The target is diadenosine tetraphosphate (Ap4A) hydrolase.

Target sequence: MSRCIFCDIKDNPDNIVVQNELAFAIYDKHPVSKGHILVIPKRHFDSFFEATEEEIVRLYQLINECKKIIDEQFKPSGYNVGVNVGYDAGQTVFHLHIHLIPRYKGDTTHPIGSGIRHIKD

Starting nanobody, numbered sequentially along the chain: EVQLVESGGGLVQPGGSLTLSCAASGFTFSEYLLAWYRQAPGKKRELVAGITRKSIKNYMDSVKGRFTISRDNAKNSVYLQMNSLRAEDTAVYYCAAKILEDGEMINYWGQGTLVTVSS

In silico complex, binder last:
Amino acid sequence: MSRCIFCDIKDNPDNIVVQNELAFAIYDKHPVSKGHILVIPKRHFDSFFEATEEEIVRLYQLINECKKIIDEQFKPSGYNVGVNVGYDAGQTVFHLHIHLIPRYKGDTTHPIGSGIRHIKD
Amino acid sequence: EVQLVESGGGLVQPGGSLTLSCAASGFTFSEYLLAWYRQAPGKKRELVAGITRKSIKNYMDSVKGRFTISRDNAKNSVYLQMNSLRAEDTAVYYCAAKILEDGEMINYWGQGTLVTVSS
């Protein structure tokens, strides 16, 4: 019996956008931007640094499939791709999830220098 | 009201082929993502294939190269061509129409059509 919301989601495929043998993707329930996707390994582990090489390859392949889908549906002008590893880096669900966040012209008040450099206040 | 009606299921020998069809009504078909799901007895439902508004296709690994999803917006229909069928493909197949609105995924389901692959 799973206590992990991402383990539960993989067992309820209605929200899965795409998947492969080792990974699946869902839309984030609290999106930063239109089309924000989480790419998630099927195996439960917390840290990006615990992924096997095969898992990293399959996660990357799925990120690319998601990008194609988002490009067609929402036509973003850019992306942020990232992970939160550990509580102090903002991880609140301890099952690895890679954020694929589409970006659009005018979607921030800080167009130059915005993005990853601003994850710390 | 939204309706999705699957057809084309049946009994087929291993290595055979079937085409599933799903006729849709009650919504603007061209604006929806379409998918085929399947559920075998005693197993959880799984996503078999999906197709976007612009016909970007995706498949589960075990059906790649054997199954083809397609859509015909003029006929409000989505299809699943299944080739080189195996016993493991035996399941009830469901058509789904999906749209992301206001941050929520909205899903509509058909009633299912049974595919049996058996000698």
């Amino acid at each position: 019996m799973s206590r992990c919301i991402f383990c539960d989601i993989k067992d309820n495929p209605d929200n899965i956008v795409v998947q492969n043998e080792l990974a699946f993707a869902i839309y984030d329930k609290h999106p930063v931007s239109k089309g924000h996707i989480l790419v998630i390994p099927k195996r439960h582990f917390d840290s990006f640094f615990e992924a096997t090489e095969e898992e990293i390859v399959r996660l990357y392949q799925l990120i690319n499939e998601c990008k194609k889908i988002i490009d067609e549906q929402f036509k973003p002008s850019g992306y942020n791709v990232g992970v939160n590893v550990g509580y102090d880096a903002g991880q609140t669900v301890f099952h690895l999830h890679i954020h694929l966040i589409p970006r659009y012209k005018g979607d921030t008040t800080h167009p130059i220098g915005s993005g990853i450099r601003h994850i710390k206040d | 009201e939204v309706q999705l009606v699957e057809s084309g299921g049946g009994l087929v020998q291993p290595g055979g082929s079937l085409t599933l069809s799903c006729a849709a009504s009650g919504f603007t078909f061209s604006e929806y993502l379409l998918a085929w799901y399947r559920q075998a007895p005693g197993k959880k439902r799984e996503l078999v294939a999906g197709i976007t508004r612009k016909s970007i296709k995706n498949y589960m690994d075990s059906v790649k190269g054997r199954f083809t999803i397609s859509r015909d917006n003029a006929k409000n229909s989505v299809y699943l061509q299944m080739n080189s069928l195996r016993a493991e493909d035996t399941a009830v197949y469901y058509c789904a129409a999906k749209i992301l609105e206001d941050g929520e995924m909205i899903n509509y389901w058909g009633q299912g059509t049974l595919v049996t692959v058996s000698s």

Every structure and binding outcome here is a computed prediction, not a measurement.

## Candidate 1

Binder Asn58 in CDR2 rests against target Val18, and Leu100 in CDR3 against target Tyr27 and Phe74. After Asn58Arg + Leu100Trp, does the nanobody attach better than the starting design, our baseline?

Prediction: No, it attaches far less well. No reliable binding arrangement emerges, perhaps because the larger side chains crowd the interface.

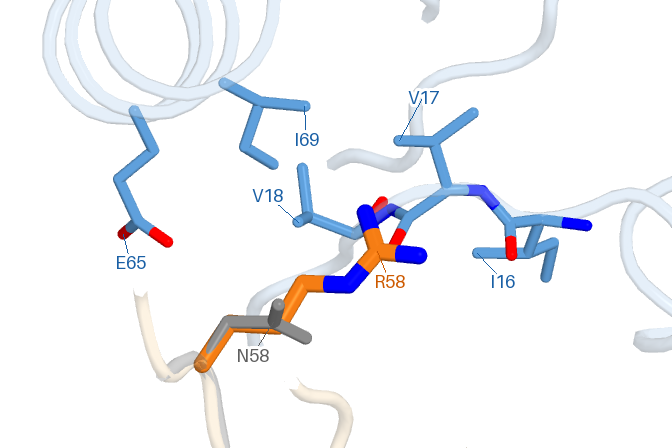
Asn58Arg overlaid on the baseline pose, with the old side chain gray, the new one orange, and target residues including Val18 and Glu65 blue. These views use one predicted model apiece and draw its polar contacts as dashes; a bond that most other predictions lack is treated as absent in the text.

## Candidate 2

Binder Thr52 in CDR2 touches target Ile69, while Met105 in CDR3 meets target Tyr27. How does Thr52Val + Met105Tyr alter recognition?

Prediction: Recognition worsens sharply. The binder cannot be placed with confidence. Losing the threonine hydroxyl or replacing flexible methionine with a rigid ring could be responsible.

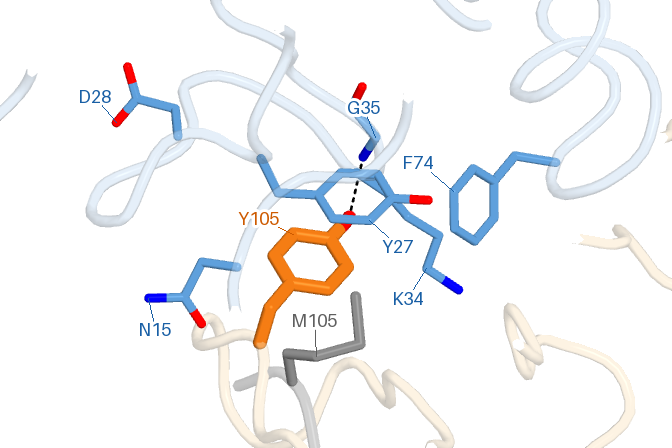
Met105Tyr with target Tyr27, Asp28 and Phe74.

## Candidate 3

Binder Asn58 and Met105 contact target Val18 and Tyr27, respectively. Does Asn58Arg + Met105Arg compromise binding?

Prediction: Yes, severely. No convincing complex forms, possibly because long, charged arginines suit these largely nonpolar contacts poorly.

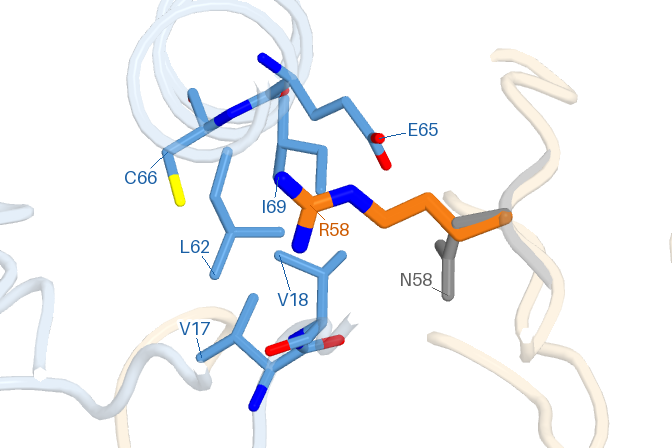
Asn58Arg overlaid on the baseline pose, with target Val18, Leu62 and Glu65.

## Candidate 4

Binder Ile56 in CDR2 lies against target Lys68 and Glu72, while Gly103 in CDR3 has no steady partner. How would Ile56Leu + Gly103Glu change the interaction?

Prediction: It would strengthen it, and this becomes the baseline. Leu56 keeps the contact with target Lys68, and Glu103 reaches target Pro31. Giving CDR3 a side chain to lay against the proline ring may help, though neither mutation is tested alone.

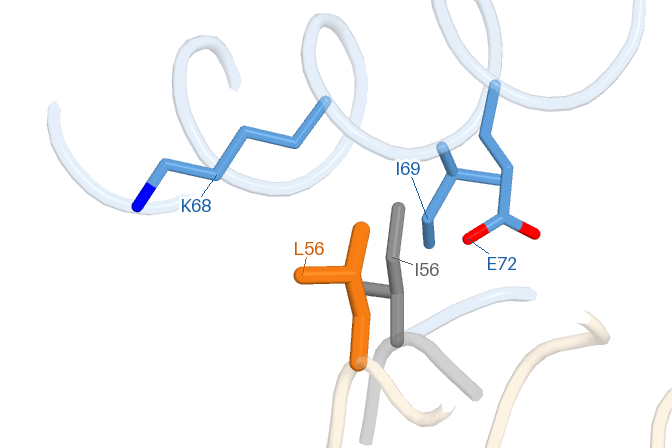
Ile56Leu with target Lys68, Ile69 and Glu72.

## Candidate 5

In the new baseline, binder Asn58 touches target Val18 and Leu100 touches target Tyr27. Is the Asn58Thr + Leu100Val variant a stronger binder or a weaker one?

Prediction: A weaker one. Both replacements keep the same partners, so the contacts do not explain the loss.

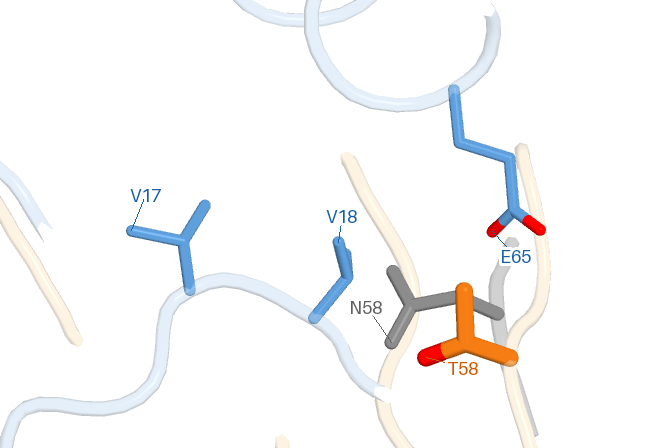
Asn58Thr with target Val17, Val18 and Glu65.

## Candidate 6

Binder Tyr59 in CDR2 grazes target Gln19, and Glu103 rests on target Pro31. Does the nanobody attach better after Tyr59Asp + Glu103Gly?

Prediction: No, much less well, and its placement is uncertain. The starting design docks with Gly103, so suspicion leans toward Asp59, which trades an aromatic ring for a small, charged group.

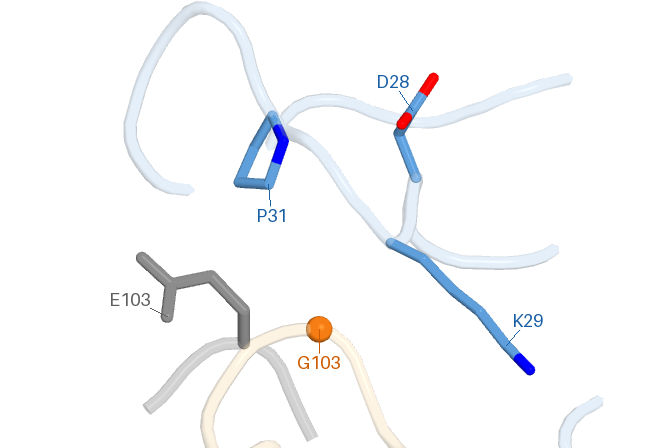
Glu103Gly with target Asp28, Lys29 and Pro31.

## Candidate 7

Binder Asn58 and Leu100 sit against target Val18 and Tyr27. How does Asn58Ser + Leu100Val affect recognition?

Prediction: Recognition worsens. Ser58 only brushes target Val18 and Glu65, suggesting it is too short, while Val100 stays on target Tyr27. Added contacts from binder Leu47 to target Ile16 and binder Met105 to target Val17 do not compensate.

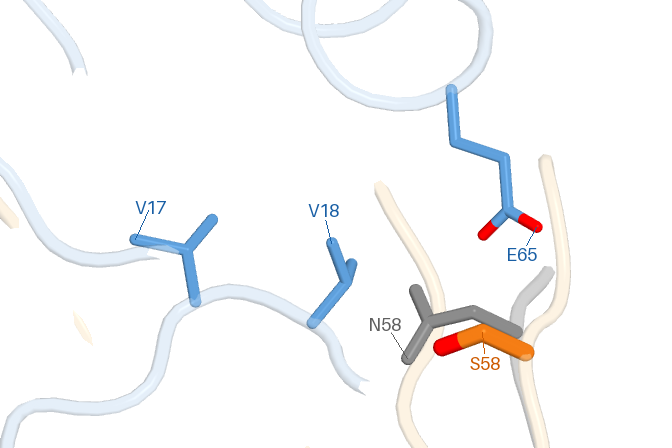
Asn58Ser with target Val17, Val18 and Glu65.

## Candidate 8

Asn58Tyr + Leu100Gln changes the same binder positions facing target Val18 and Tyr27. Does it compromise binding?

Prediction: Yes, badly, leaving no dependable model of the complex. Tyrosine may be too bulky at 58, and polar glutamine may be a poor substitute for leucine against an aromatic ring.

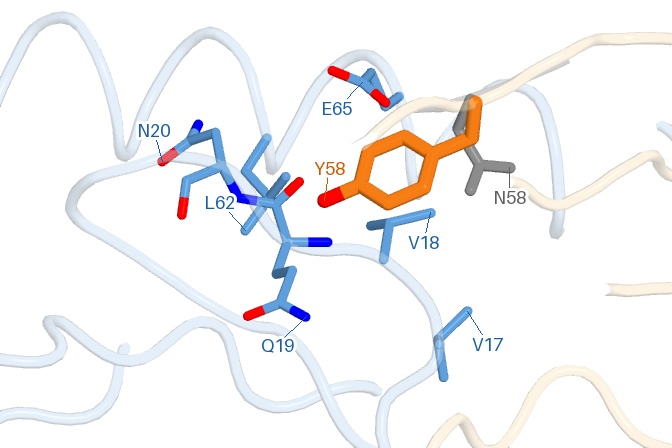
Asn58Tyr overlaid on the baseline pose, with target Val18, Gln19 and Glu65.

## Candidate 9

In this baseline, binder Thr52 touches and hydrogen-bonds to target Glu72, and Asn107 in CDR3 bonds to the backbone of target Asp14. How would Thr52Pro + Asn107His change the interaction?

Prediction: It would weaken it. His107 keeps the backbone bond, but Pro52, unable to donate a hydrogen bond, meets target Ile69 instead. The binder shifts: its Lys44, Lys54 and Leu56 lose contacts, and its Arg53 approaches the like-charged target Lys68. Proline may be reshaping CDR2.

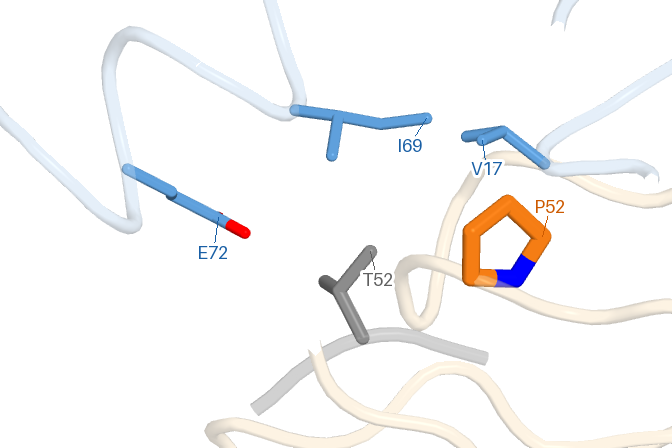
Thr52Pro with target Val17, Ile69 and Glu72.

## Candidate 10

Binder Arg53 in CDR2 skims target Glu72 and Gln73, while Asn107 bonds to the target's Asp14 backbone. Does Arg53Lys + Asn107Arg make a stronger binder or a weaker one?

Prediction: A far weaker one, with no settled position on the target. Lysine preserves the charge at 53, so the long arginine at 107 seems the likelier cause.

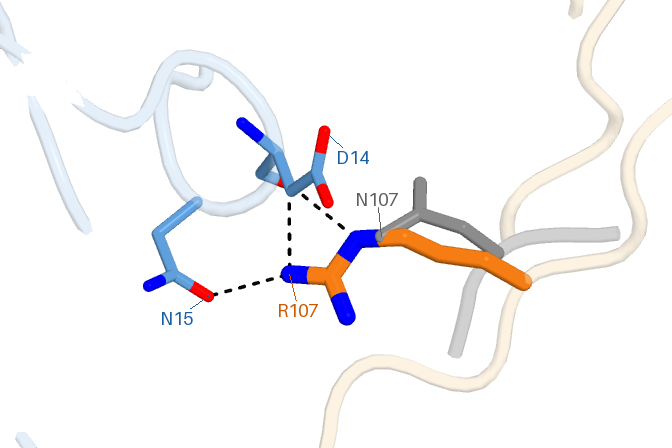
Asn107Arg with target Asp14 and Asn15.

## Candidate 11

Binder Leu100 and Glu103 lie against target Tyr27 and Pro31. Is attachment better after Leu100Val + Glu103Lys?

Prediction: No, it attaches less well. Both contacts persist, and binder Lys44 even gains a salt bridge to target Asp11, so the contacts leave the decline unexplained.

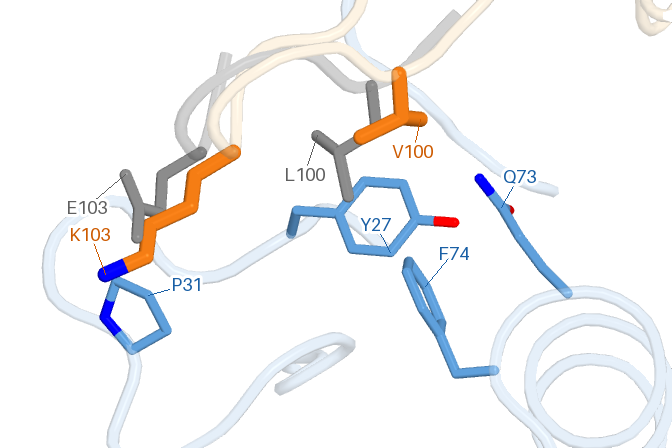
Leu100Val + Glu103Lys with target Tyr27, Pro31 and Phe74.

## Candidate 12

Binder Thr52 hydrogen-bonds to target Glu72, and Leu100 meets target Tyr27. What does Thr52Pro + Leu100Val do to recognition?

Prediction: Recognition worsens. Val100 keeps its partner, but Pro52 again trades the hydrogen bond for contact with target Ile69. Binder Arg53 gains a salt bridge to target Glu72, while binder Lys54 and Asp61 lose contacts. Each Val100 variant so far fares worse, hinting that leucine's reach matters, although another mutation always accompanies it.

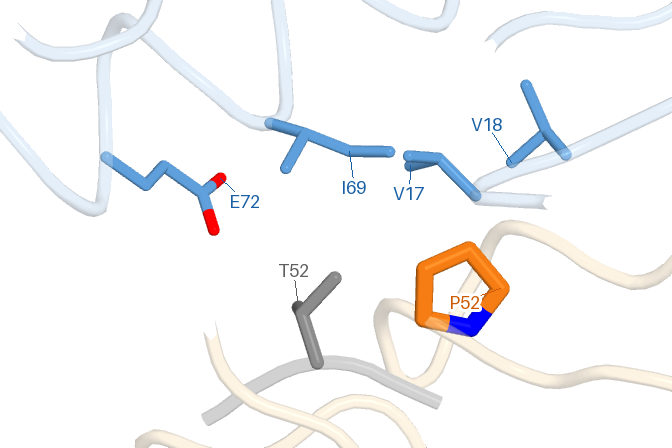
Thr52Pro with target Val18, Ile69 and Glu72.

## Candidate 13

In CDR3, binder Lys98 hydrogen-bonds to the target's Asp14 backbone, and Leu100 touches target Tyr27. Does Lys98Tyr + Leu100Tyr compromise binding?

Prediction: Yes, greatly. No trustworthy arrangement appears. Losing the lysine's amino group may break the backbone bond, and the added rings may crowd the loop.

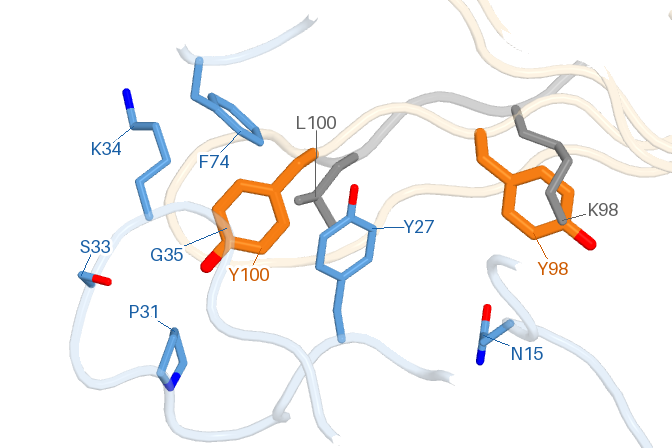
Lys98Tyr + Leu100Tyr with target Asn15, Tyr27 and Phe74.

## Candidate 14

Binder Asn58 and Leu100 offer uncharged side chains to target Val18 and Tyr27. How would Asn58Asp + Leu100Arg change the interaction?

Prediction: It would weaken it drastically, with no clear docking position. Burying either new charge is probably costly, and Asp58 might also repel nearby target Glu65.

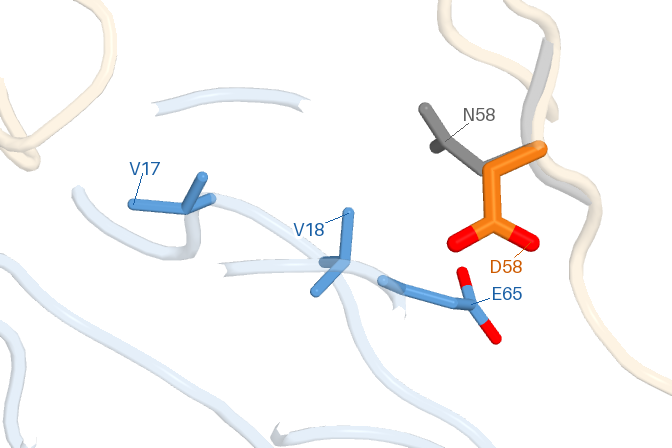
Asn58Asp overlaid on the baseline pose, with target Val17, Val18 and Glu65.

## Candidate 15

Binder Tyr59 lightly contacts target Gln19, and Asn107 bonds to the target's Asp14 backbone. Which describes Tyr59Gln + Asn107Arg, a stronger binder or a weaker one?

Prediction: A much weaker one, whose placement is unresolved. Histidine keeps the backbone bond at 107, but arginine may be too long for it. Losing the ring at 59 could also contribute.

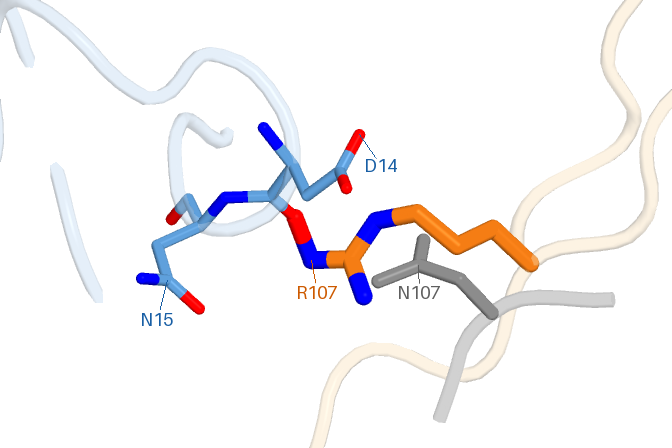
Asn107Arg with target Asp14 and Asn15.

## Candidate 16

Binder Thr52 hydrogen-bonds to target Glu72, while Arg53 hardly reaches target Glu72 and Gln73. After Thr52Ser + Arg53Leu, does the nanobody attach better?

Prediction: Yes, far better, and this becomes the baseline. Ser52 keeps the bond, while Leu53 settles against target Glu72 and Gln73 and bonds to Glu72 through its own backbone. Binder Asn58 gains hydrogen bonds to target Glu65 and the Gln19 backbone, and binder Leu47 meets target Ile16, though binder Asp61 loses contacts, including a salt bridge to target Arg58. Together, the smaller side chains may let CDR2 sit more snugly on the target helix.

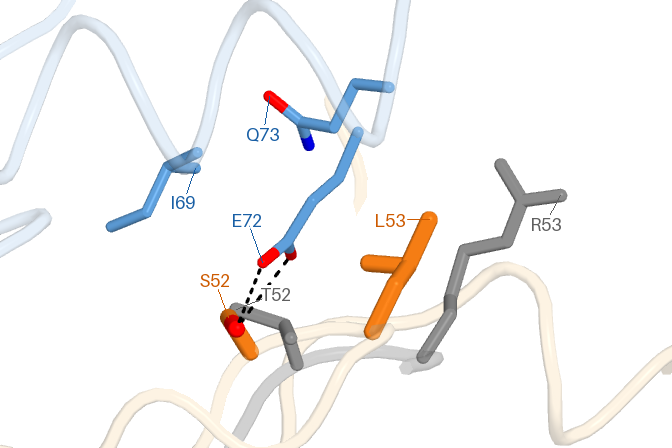
Thr52Ser + Arg53Leu with target Ile69, Glu72 and Gln73.

## Candidate 17

Binder Leu33 in CDR1 brushes target Val17, Tyr27, Ile69 and Gln73, and Lys98 bonds to the target's Asp14 backbone. How does Leu33Met + Lys98Tyr alter recognition?

Prediction: Recognition worsens steeply, and no credible complex emerges. Both Tyr98 variants behave this way, suggesting that the lysine matters, although Met33 may share the blame.

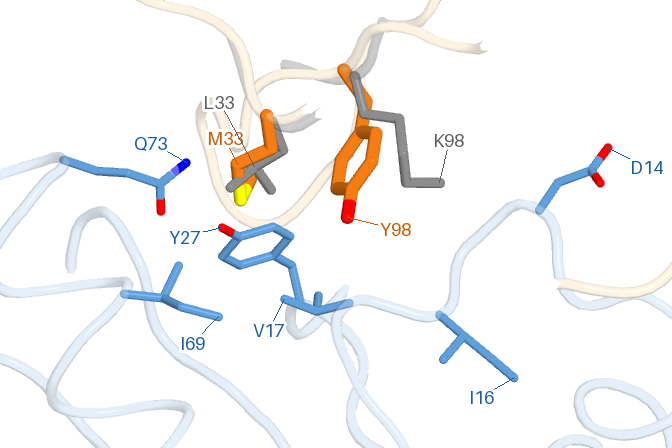
Leu33Met + Lys98Tyr overlaid on the baseline pose, with target Asp14, Val17, Tyr27 and Ile69.

## What the predictions favor

The best design is candidate 16, which carries Thr52Ser + Arg53Leu + Ile56Leu + Gly103Glu and is predicted to bind far better than the start.

Final sequence: EVQLVESGGGLVQPGGSLTLSCAASGFTFSEYLLAWYRQAPGKKRELVAGISLKSLKNYMDSVKGRFTISRDNAKNSVYLQMNSLRAEDTAVYYCAAKILEDEEMINYWGQGTLVTVSS

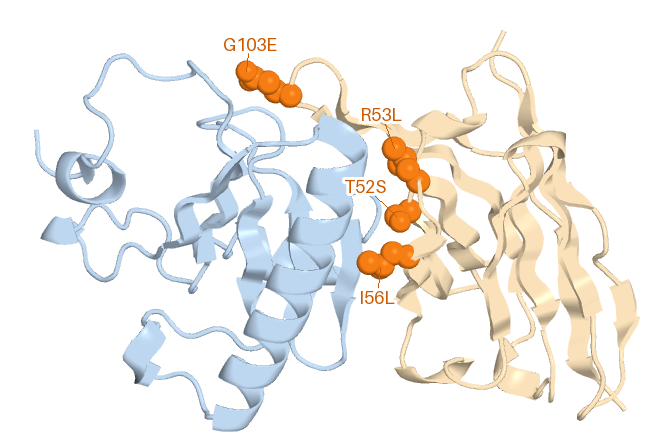
The final complex, with the target pale blue, the binder pale orange and side chains that differ from the start as orange spheres.

Along the target helix bearing Lys68, Glu72 and Gln73, the predictions favor a small hydrogen-bond donor at binder position 52 and leucines at 53 and 56. They prefer asparagine at 58, whose neutral amide can bond to both target Glu65 and the Gln19 backbone. In CDR3, they favor nonpolar Leu100 and Met105 against target Tyr27, with Glu103 beside target Pro31.

The target's Pro13–Asp14 loop is held by hydrogen bonds to its backbone from binder Tyr37, Lys98 and Asn107, a salt bridge from binder Arg45 and contact with binder Trp109. The framework residues among these are never varied, so their value is inferred from contacts alone.

The predictions discourage proline at binder position 52, tyrosine at 98, arginine at 107, loss of Tyr59, and bulky, charged or shortened side chains at 58 and 100. Because every candidate pairs its mutations, each preference for a single position remains an inference.